# Nanobody variants against a DUF4031 domain-containing protein

The target is a DUF4031 domain-containing protein from unclassified Gemmatimonadota.

Target sequence: MRFALNGGVWLHRHKIDDEPMVHLVSSDKEKLLALGRTLGFQARWLQYKPLKDPDTGIRVPAWHWDVLGEKLRLLEPT

Starting nanobody, numbered sequentially along the chain: DVQLVESGGGLVQPGGSLRLSCAASESISSLIQMAWYRQGPGEQRELVAVILGPSFTDYADSVKGRFTISRDNAKNMVYLLMSNLRPEDTAVYYCNRDEAEPWGQGTQVTVSS

Predicted complex (target, then binder):
């Protein structure tokens, strides 16, 4: 998560009702938009959610993509 | 449970290169995210490189342009190619997938003249 606070793209795994889901998270909006374009995401799907710095407690602007269902295959390594 | 073993560290002079390896005990083809971390003397462990999926990579600003992360799923390997090494790159380097315990022993990189 600290990587995302500093403008890196970080994958965070979730489950919603036992369905796998990932967030691609960063404080660098433009980097996420660029990644989203290569994956075929529409810019309007990008979600805003500040991240809390665990050392200071300060919230930093951040964004994420919600990736679930068939779109998870776009992230598979092979 | 994926066991990860780091290797390839050593002593190099400033400006030198090293290639670190991370061997996995089982297939990494289903692991979307793999990453390299480092911990210098008296410092917190920090992420230096991440690979997401087949080809998306990202780096900490301190190593951008000098380090390259890659993966070979057929060999269950993740690599970190380090170039133009500096004394501040001296650290124990670890690989991990999600900052999950347990961490491996790591591999020591020492950059000194």

All structures and outcomes here are computed predictions, not measurements.

## Leu31 to Asn, Leu52 to Asn, Asp58 to Leu

Binder Leu31 in CDR1 grazes target Pro77. In CDR2, Leu52 packs against target Val9 and Leu11, while Asp58 contacts target Phe3, hydrogen-bonds to the Val9 backbone and forms a salt bridge with Lys31.

Predicted binding is far weaker, with no reliable pose. Leucine cannot make aspartate's polar bonds and asparagine offers less hydrophobic surface, so either change could be responsible.

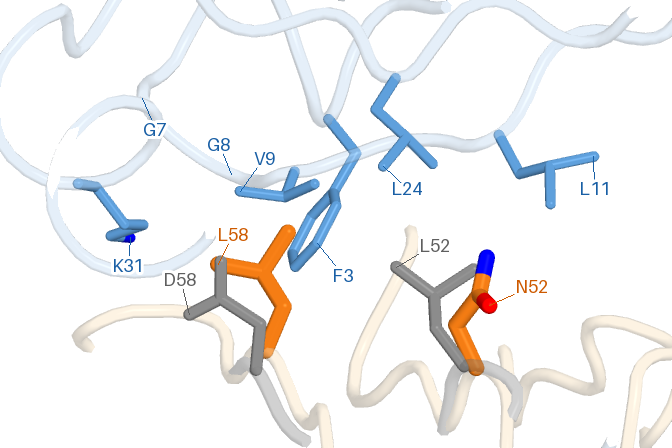
Asp58 to Leu and Leu52 to Asn, laid onto the parent's pose near target Val9, Leu11 and Lys31, with old side chains gray, new ones orange and target residues blue. These views use one predicted model apiece and draw its polar contacts as dashes; the text goes by what most predictions agree on, which may be fewer bonds.

## Ile28 to Val, Asp58 to Tyr, Asp98 to Arg

Binder Ile28 in CDR1 brushes target Pro77. Asp58 pairs with target Lys31, and CDR3's Asp98 with target Arg13.

The variant is much less likely to bind, by the model, and its placement is uncertain. Both salt-bridging aspartates are gone, and the new arginine may repel target Arg13.

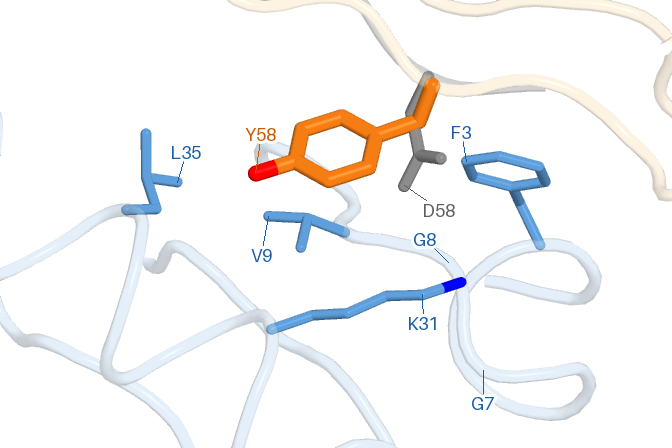
Asp58 to Tyr, with target Phe3, Val9 and Lys31.

## Gly53 to Leu

Binder Gly53 in CDR2 lightly touches target Leu75, Glu76 and Pro77, near the C-terminus.

Predicted affinity is lower. Leucine packs against Glu76 and Pro77, but framework Arg71 loses target Pro77, and binder Asp98 loses its salt bridge. In this parent, the added bulk may shift the nanobody slightly.

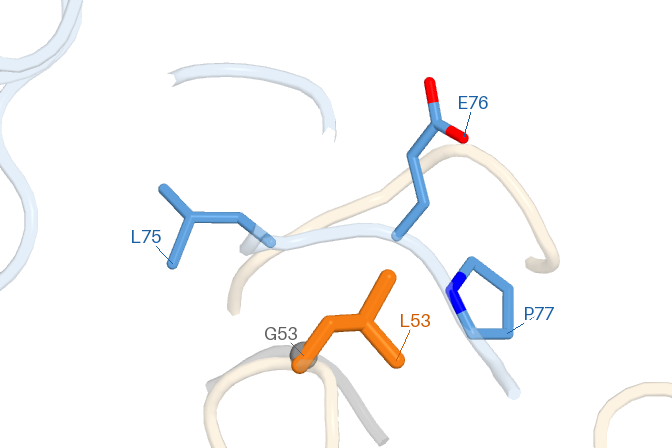
Gly53 to Leu, with target Leu75, Glu76 and Pro77.

## Phe56 to Val

Binder Phe56 in CDR2 rests on target Val9 and the helix residue Leu35.

This variant is a far poorer predicted binder, without a dependable pose. Valine is hydrophobic too, but probably too short to cover this patch.

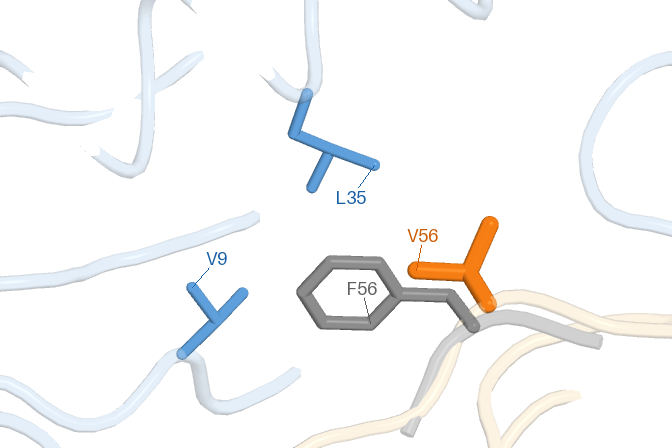
Phe56 to Val, with target Val9 and Leu35.

## Tyr59 to Ala

Binder Tyr59 in CDR2 makes only glancing contact with target Phe3.

Predicted affinity is essentially unchanged, and the parent is kept. Alanine grazes Phe3 as well, suggesting that the tyrosine ring contributes little.

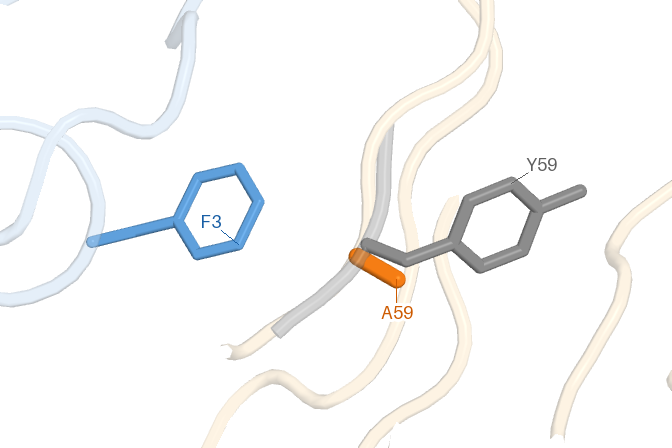
Tyr59 to Ala, with target Phe3.

## Phe56 to Ile, Tyr59 to Glu

Binder Phe56 covers target Val9 and Leu35, while Tyr59 skims target Phe3.

The variant is predicted to bind about as tightly as the parent, which stays. Ile56 retains Leu35 but loses Val9, Glu59 remains marginal, and binder Asn73 gains a hydrogen bond to the target's Pro77 backbone. Isoleucine, one carbon larger than valine, may reach just far enough.

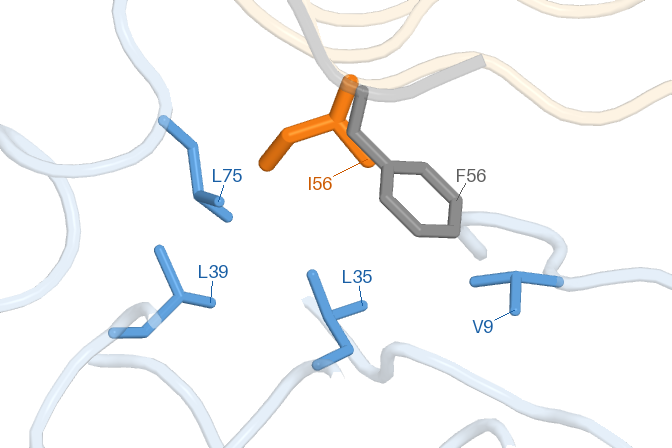
Phe56 to Ile, with target Val9, Leu35, Leu39 and Leu75.

## Ser29 to Tyr, Val50 to His, Gly53 to Asp

Binder Ser29 in CDR1 and Gly53 both brush the target's C-terminal tail, and Val50 in CDR2 packs against target Phe3.

Predicted affinity is much lower, and no convincing pose emerges. All three residues grow, and Asp53 could bring negative charge near target Glu76, but their effects cannot be separated.

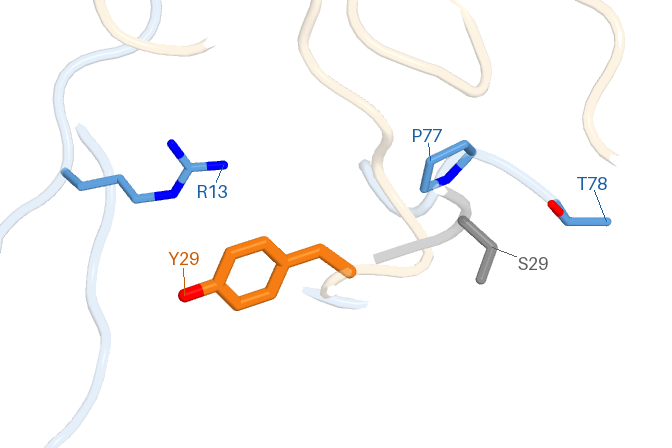
Ser29 to Tyr, laid onto the parent's pose near target Arg13, Pro77 and Thr78.

## Gln33 to Leu, Ala100 to Gly

Binder Gln33 in CDR1 lies against the target's strand residues Trp10 and Leu11, hydrogen-bonding to the latter's backbone. Ala100 in CDR3 has no consistent contact.

Predicted binding holds level, so neither mutation is kept. Leu33 preserves the packing without the hydrogen bond, and Gly100 also lacks steady contact. Binder Val50 gains target Trp10 as Glu99 loses it, and Asp98 gains target Leu11. The extra packing may offset the losses.

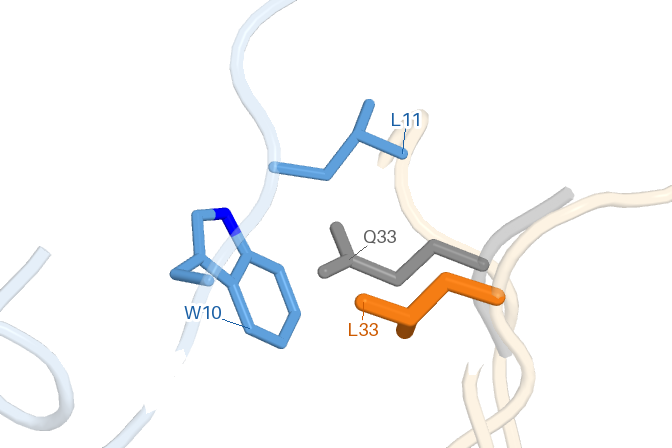
Gln33 to Leu, with target Trp10 and Leu11.

## Ile28 to Val, Phe56 to Leu, Glu99 to Val

Binder Ile28 grazes target Pro77, Phe56 sits on target Val9 and Leu35, and CDR3's Glu99 leans on target Trp10.

The model rates this variant less likely to bind and cannot place it confidently. Since isoleucine is tolerated at 56, size alone would not explain a loss from leucine. Its shape or the other mutations may matter.

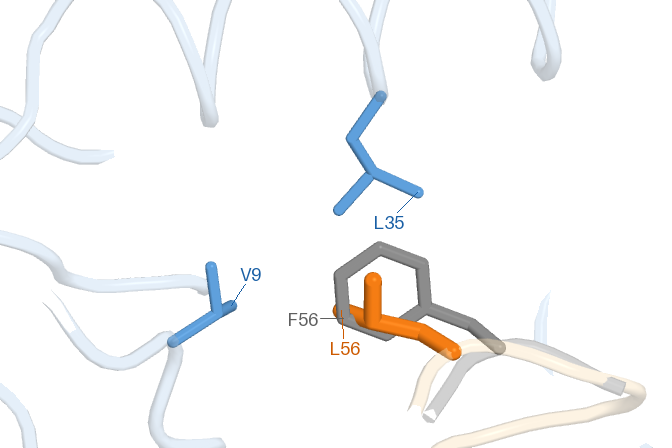
Phe56 to Leu, with target Val9 and Leu35.

## Val50 to Phe

Binder Val50 sets a compact side chain against target Phe3.

The variant is predicted to bind far more weakly, with no trustworthy pose. Although two aromatic rings can pack well together, this site probably lacks room for another.

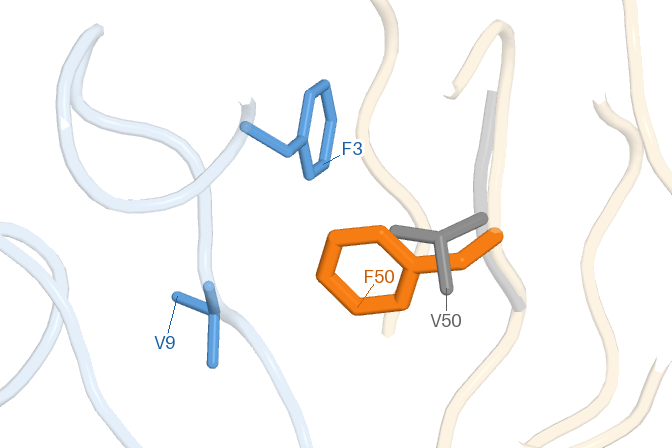
Val50 to Phe, with target Phe3 and Val9.

## Phe56 to Pro, Glu99 to Arg

Binder Phe56 contacts target Val9 and Leu35, and Glu99 contacts target Trp10.

Predicted affinity is far lower, and the pose is unresolved. Proline shortens the side chain and constrains the backbone, while arginine reverses a charge. Either could disrupt the fit.

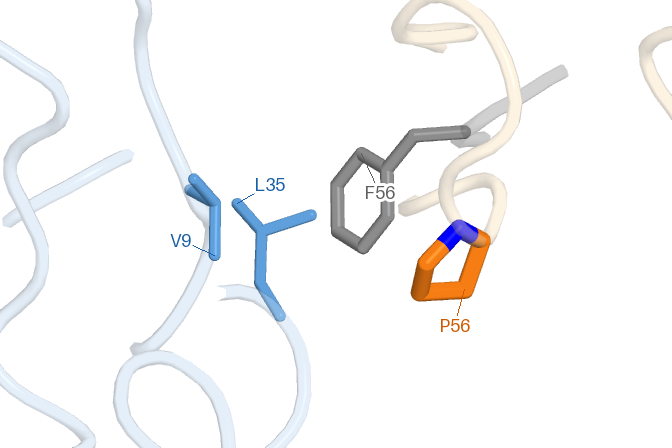
Phe56 to Pro, with target Val9 and Leu35.

## Gly53 to Arg, Asp58 to Leu

Binder Gly53 skims the target's tail, while Asp58 bonds to target Lys31 and the Val9 backbone.

The result is a much poorer predicted binder that lacks a reliable pose. Every Asp58 replacement so far accompanies a large loss, which suggests its bonds matter, although none is tested alone.

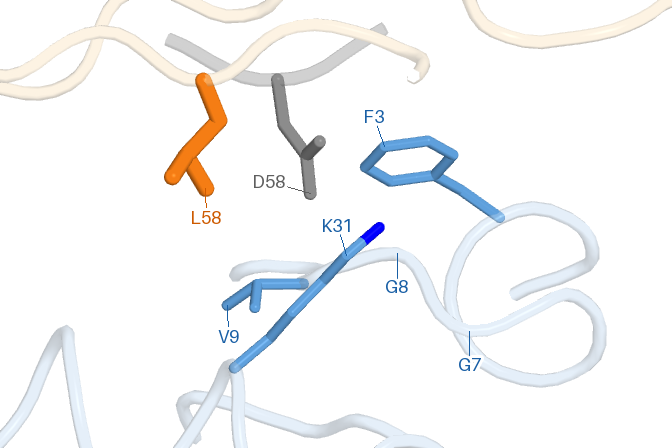
Asp58 to Leu, with target Phe3, Val9 and Lys31.

## Ser29 to Arg

Binder Ser29 lies at the edge of the interface, just reaching target Pro77 and Thr78.

Predicted binding is about the same, and the parent remains. Arginine touches both just as lightly, probably staying exposed to solvent. Binder Asn73 gains a hydrogen bond to the target's Thr78 backbone without evident benefit.

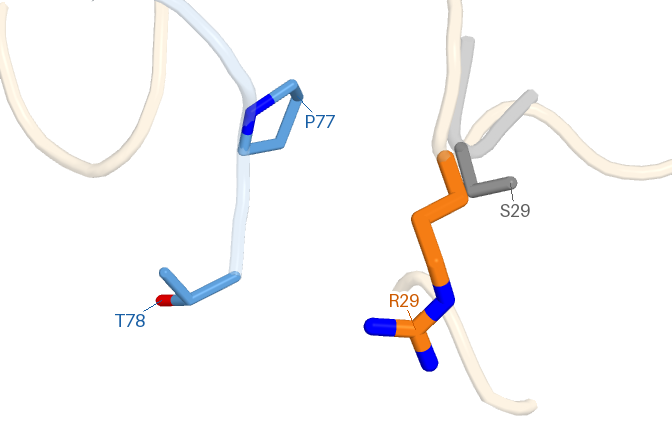
Ser29 to Arg, with target Pro77 and Thr78.

## Ile32 to Arg, Gly53 to Leu, Asp98 to Glu

Binder Ile32 in CDR1 packs against target Leu11 and Leu75, Gly53 brushes the tail, and Asp98 pairs with target Arg13.

Predicted binding is stronger, and this variant becomes the parent. Arg32 keeps both leucine contacts, adds target Leu72, hydrogen-bonds to the Leu75 backbone and forms a salt bridge with Glu76. Its hydrocarbon stem and charged tip suit this mixed surface.

Leu53 packs along target Leu75 to Pro77, although binder Arg71 again loses Pro77. Glu98 both packs and pairs with target Arg13. Since Leu53 alone lowers predicted affinity, the gain presumably needs Arg32, Glu98 or both.

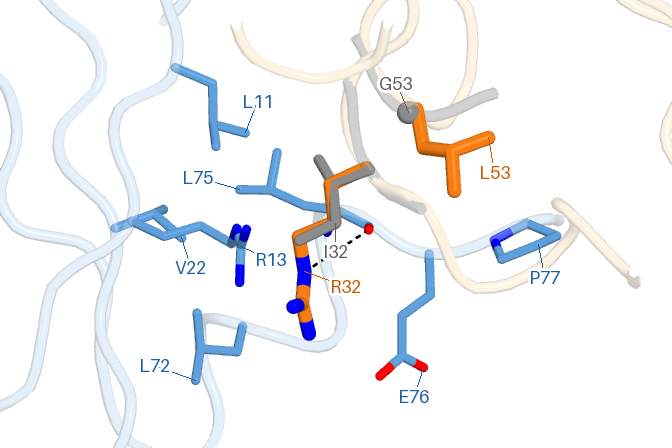
Ile32 to Arg and Gly53 to Leu, with target Leu11, Leu72, Leu75, Glu76 and Pro77.

## Leu52 to Ile

In the new parent, binder Leu52 packs against only target Leu11.

The variant is predicted to bind much more tightly and is carried forward. Ile52 contacts target Val9, Leu11 and Leu24. The two side chains are isomers, so the gain likely comes from shape, with branching nearer the backbone fitting this hydrophobic cluster better.

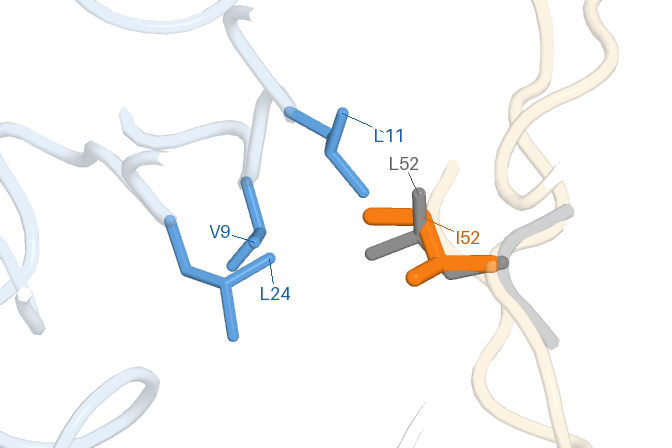
Leu52 to Ile, with target Val9, Leu11 and Leu24.

## Val50 to Asn, Glu98 to Tyr

Binder Val50 touches target Phe3, and Glu98 forms a salt bridge with target Arg13.

Predicted affinity is higher, and both mutations join the parent. Asn50 keeps Phe3 and adds a hydrogen bond to the target's Val9 backbone. Tyr98 trades the salt bridge for packing against target Leu11 and Arg13, and binder Arg97 no longer sits near the like-charged Arg13. Any of these changes could contribute.

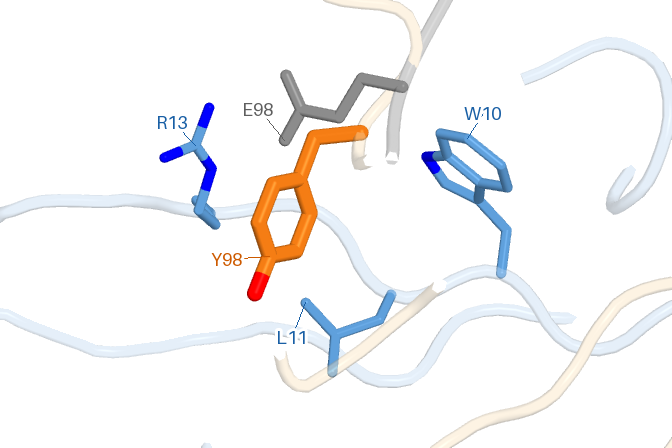
Glu98 to Tyr, with target Trp10, Leu11 and Arg13.

## Arg32 to Phe, Glu99 to Asp

Binder Arg32 packs against target Leu11, Leu72 and Leu75, hydrogen-bonds to the backbones of the last two, and pairs with Glu76. Glu99 rests on target Trp10.

Predicted binding is much weaker, with no settled pose, so the parent stands. Phenylalanine cannot supply arginine's polar bonds, a plausible cause, though the shorter Asp99 may also contribute.

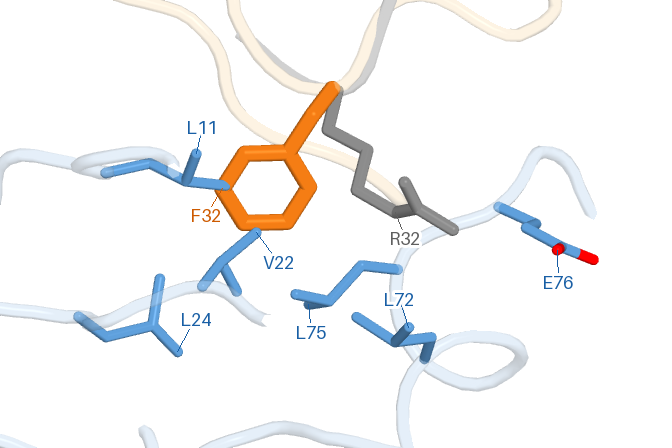
Arg32 to Phe, laid onto the parent's pose near target Leu11, Leu72, Leu75 and Glu76.

## The final design

The best design carries Ile32 to Arg, Val50 to Asn, Leu52 to Ile, Gly53 to Leu and Asp98 to Tyr. It is a far better predicted binder than the start, with a confidently modelled interface.

Final sequence: DVQLVESGGGLVQPGGSLRLSCAASESISSLRQMAWYRQGPGEQRELVANIILPSFTDYADSVKGRFTISRDNAKNMVYLLMSNLRPEDTAVYYCNRYEAEPWGQGTQVTVSS

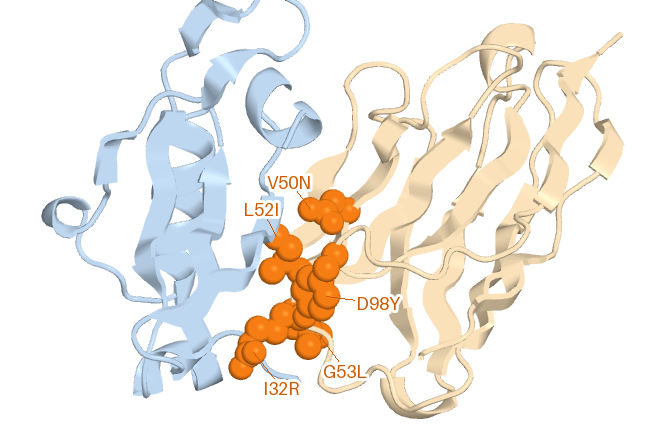
The final complex, with the target pale blue, the binder pale orange and side chains that differ from the start as orange spheres.

## What this target wants

The predictions favor close packing on target Phe3, Val9, Trp10, Leu11, Leu24 and Leu35. On the binder, that means isoleucine at 52, a sizeable hydrophobe such as phenylalanine at 56, and a compact residue at 50, where asparagine also bonds to the target backbone. Gln33, framework Leu47 and Glu99 cover target Trp10.

Around this core, the predictions favor binder Asp58 facing target Lys31, Arg32 reaching target Glu76 and the nearby backbone, and Tyr98 against target Leu11 and Arg13. Binder Leu53 fits the tail in combination with other mutations, while positions 29 and 59 appear permissive.

The clearest changes to avoid are phenylalanine at 50 and valine at 56. Replacing Asp58 or Arg32 with nonpolar or aromatic residues also looks unfavorable, though that evidence comes only from combined mutations.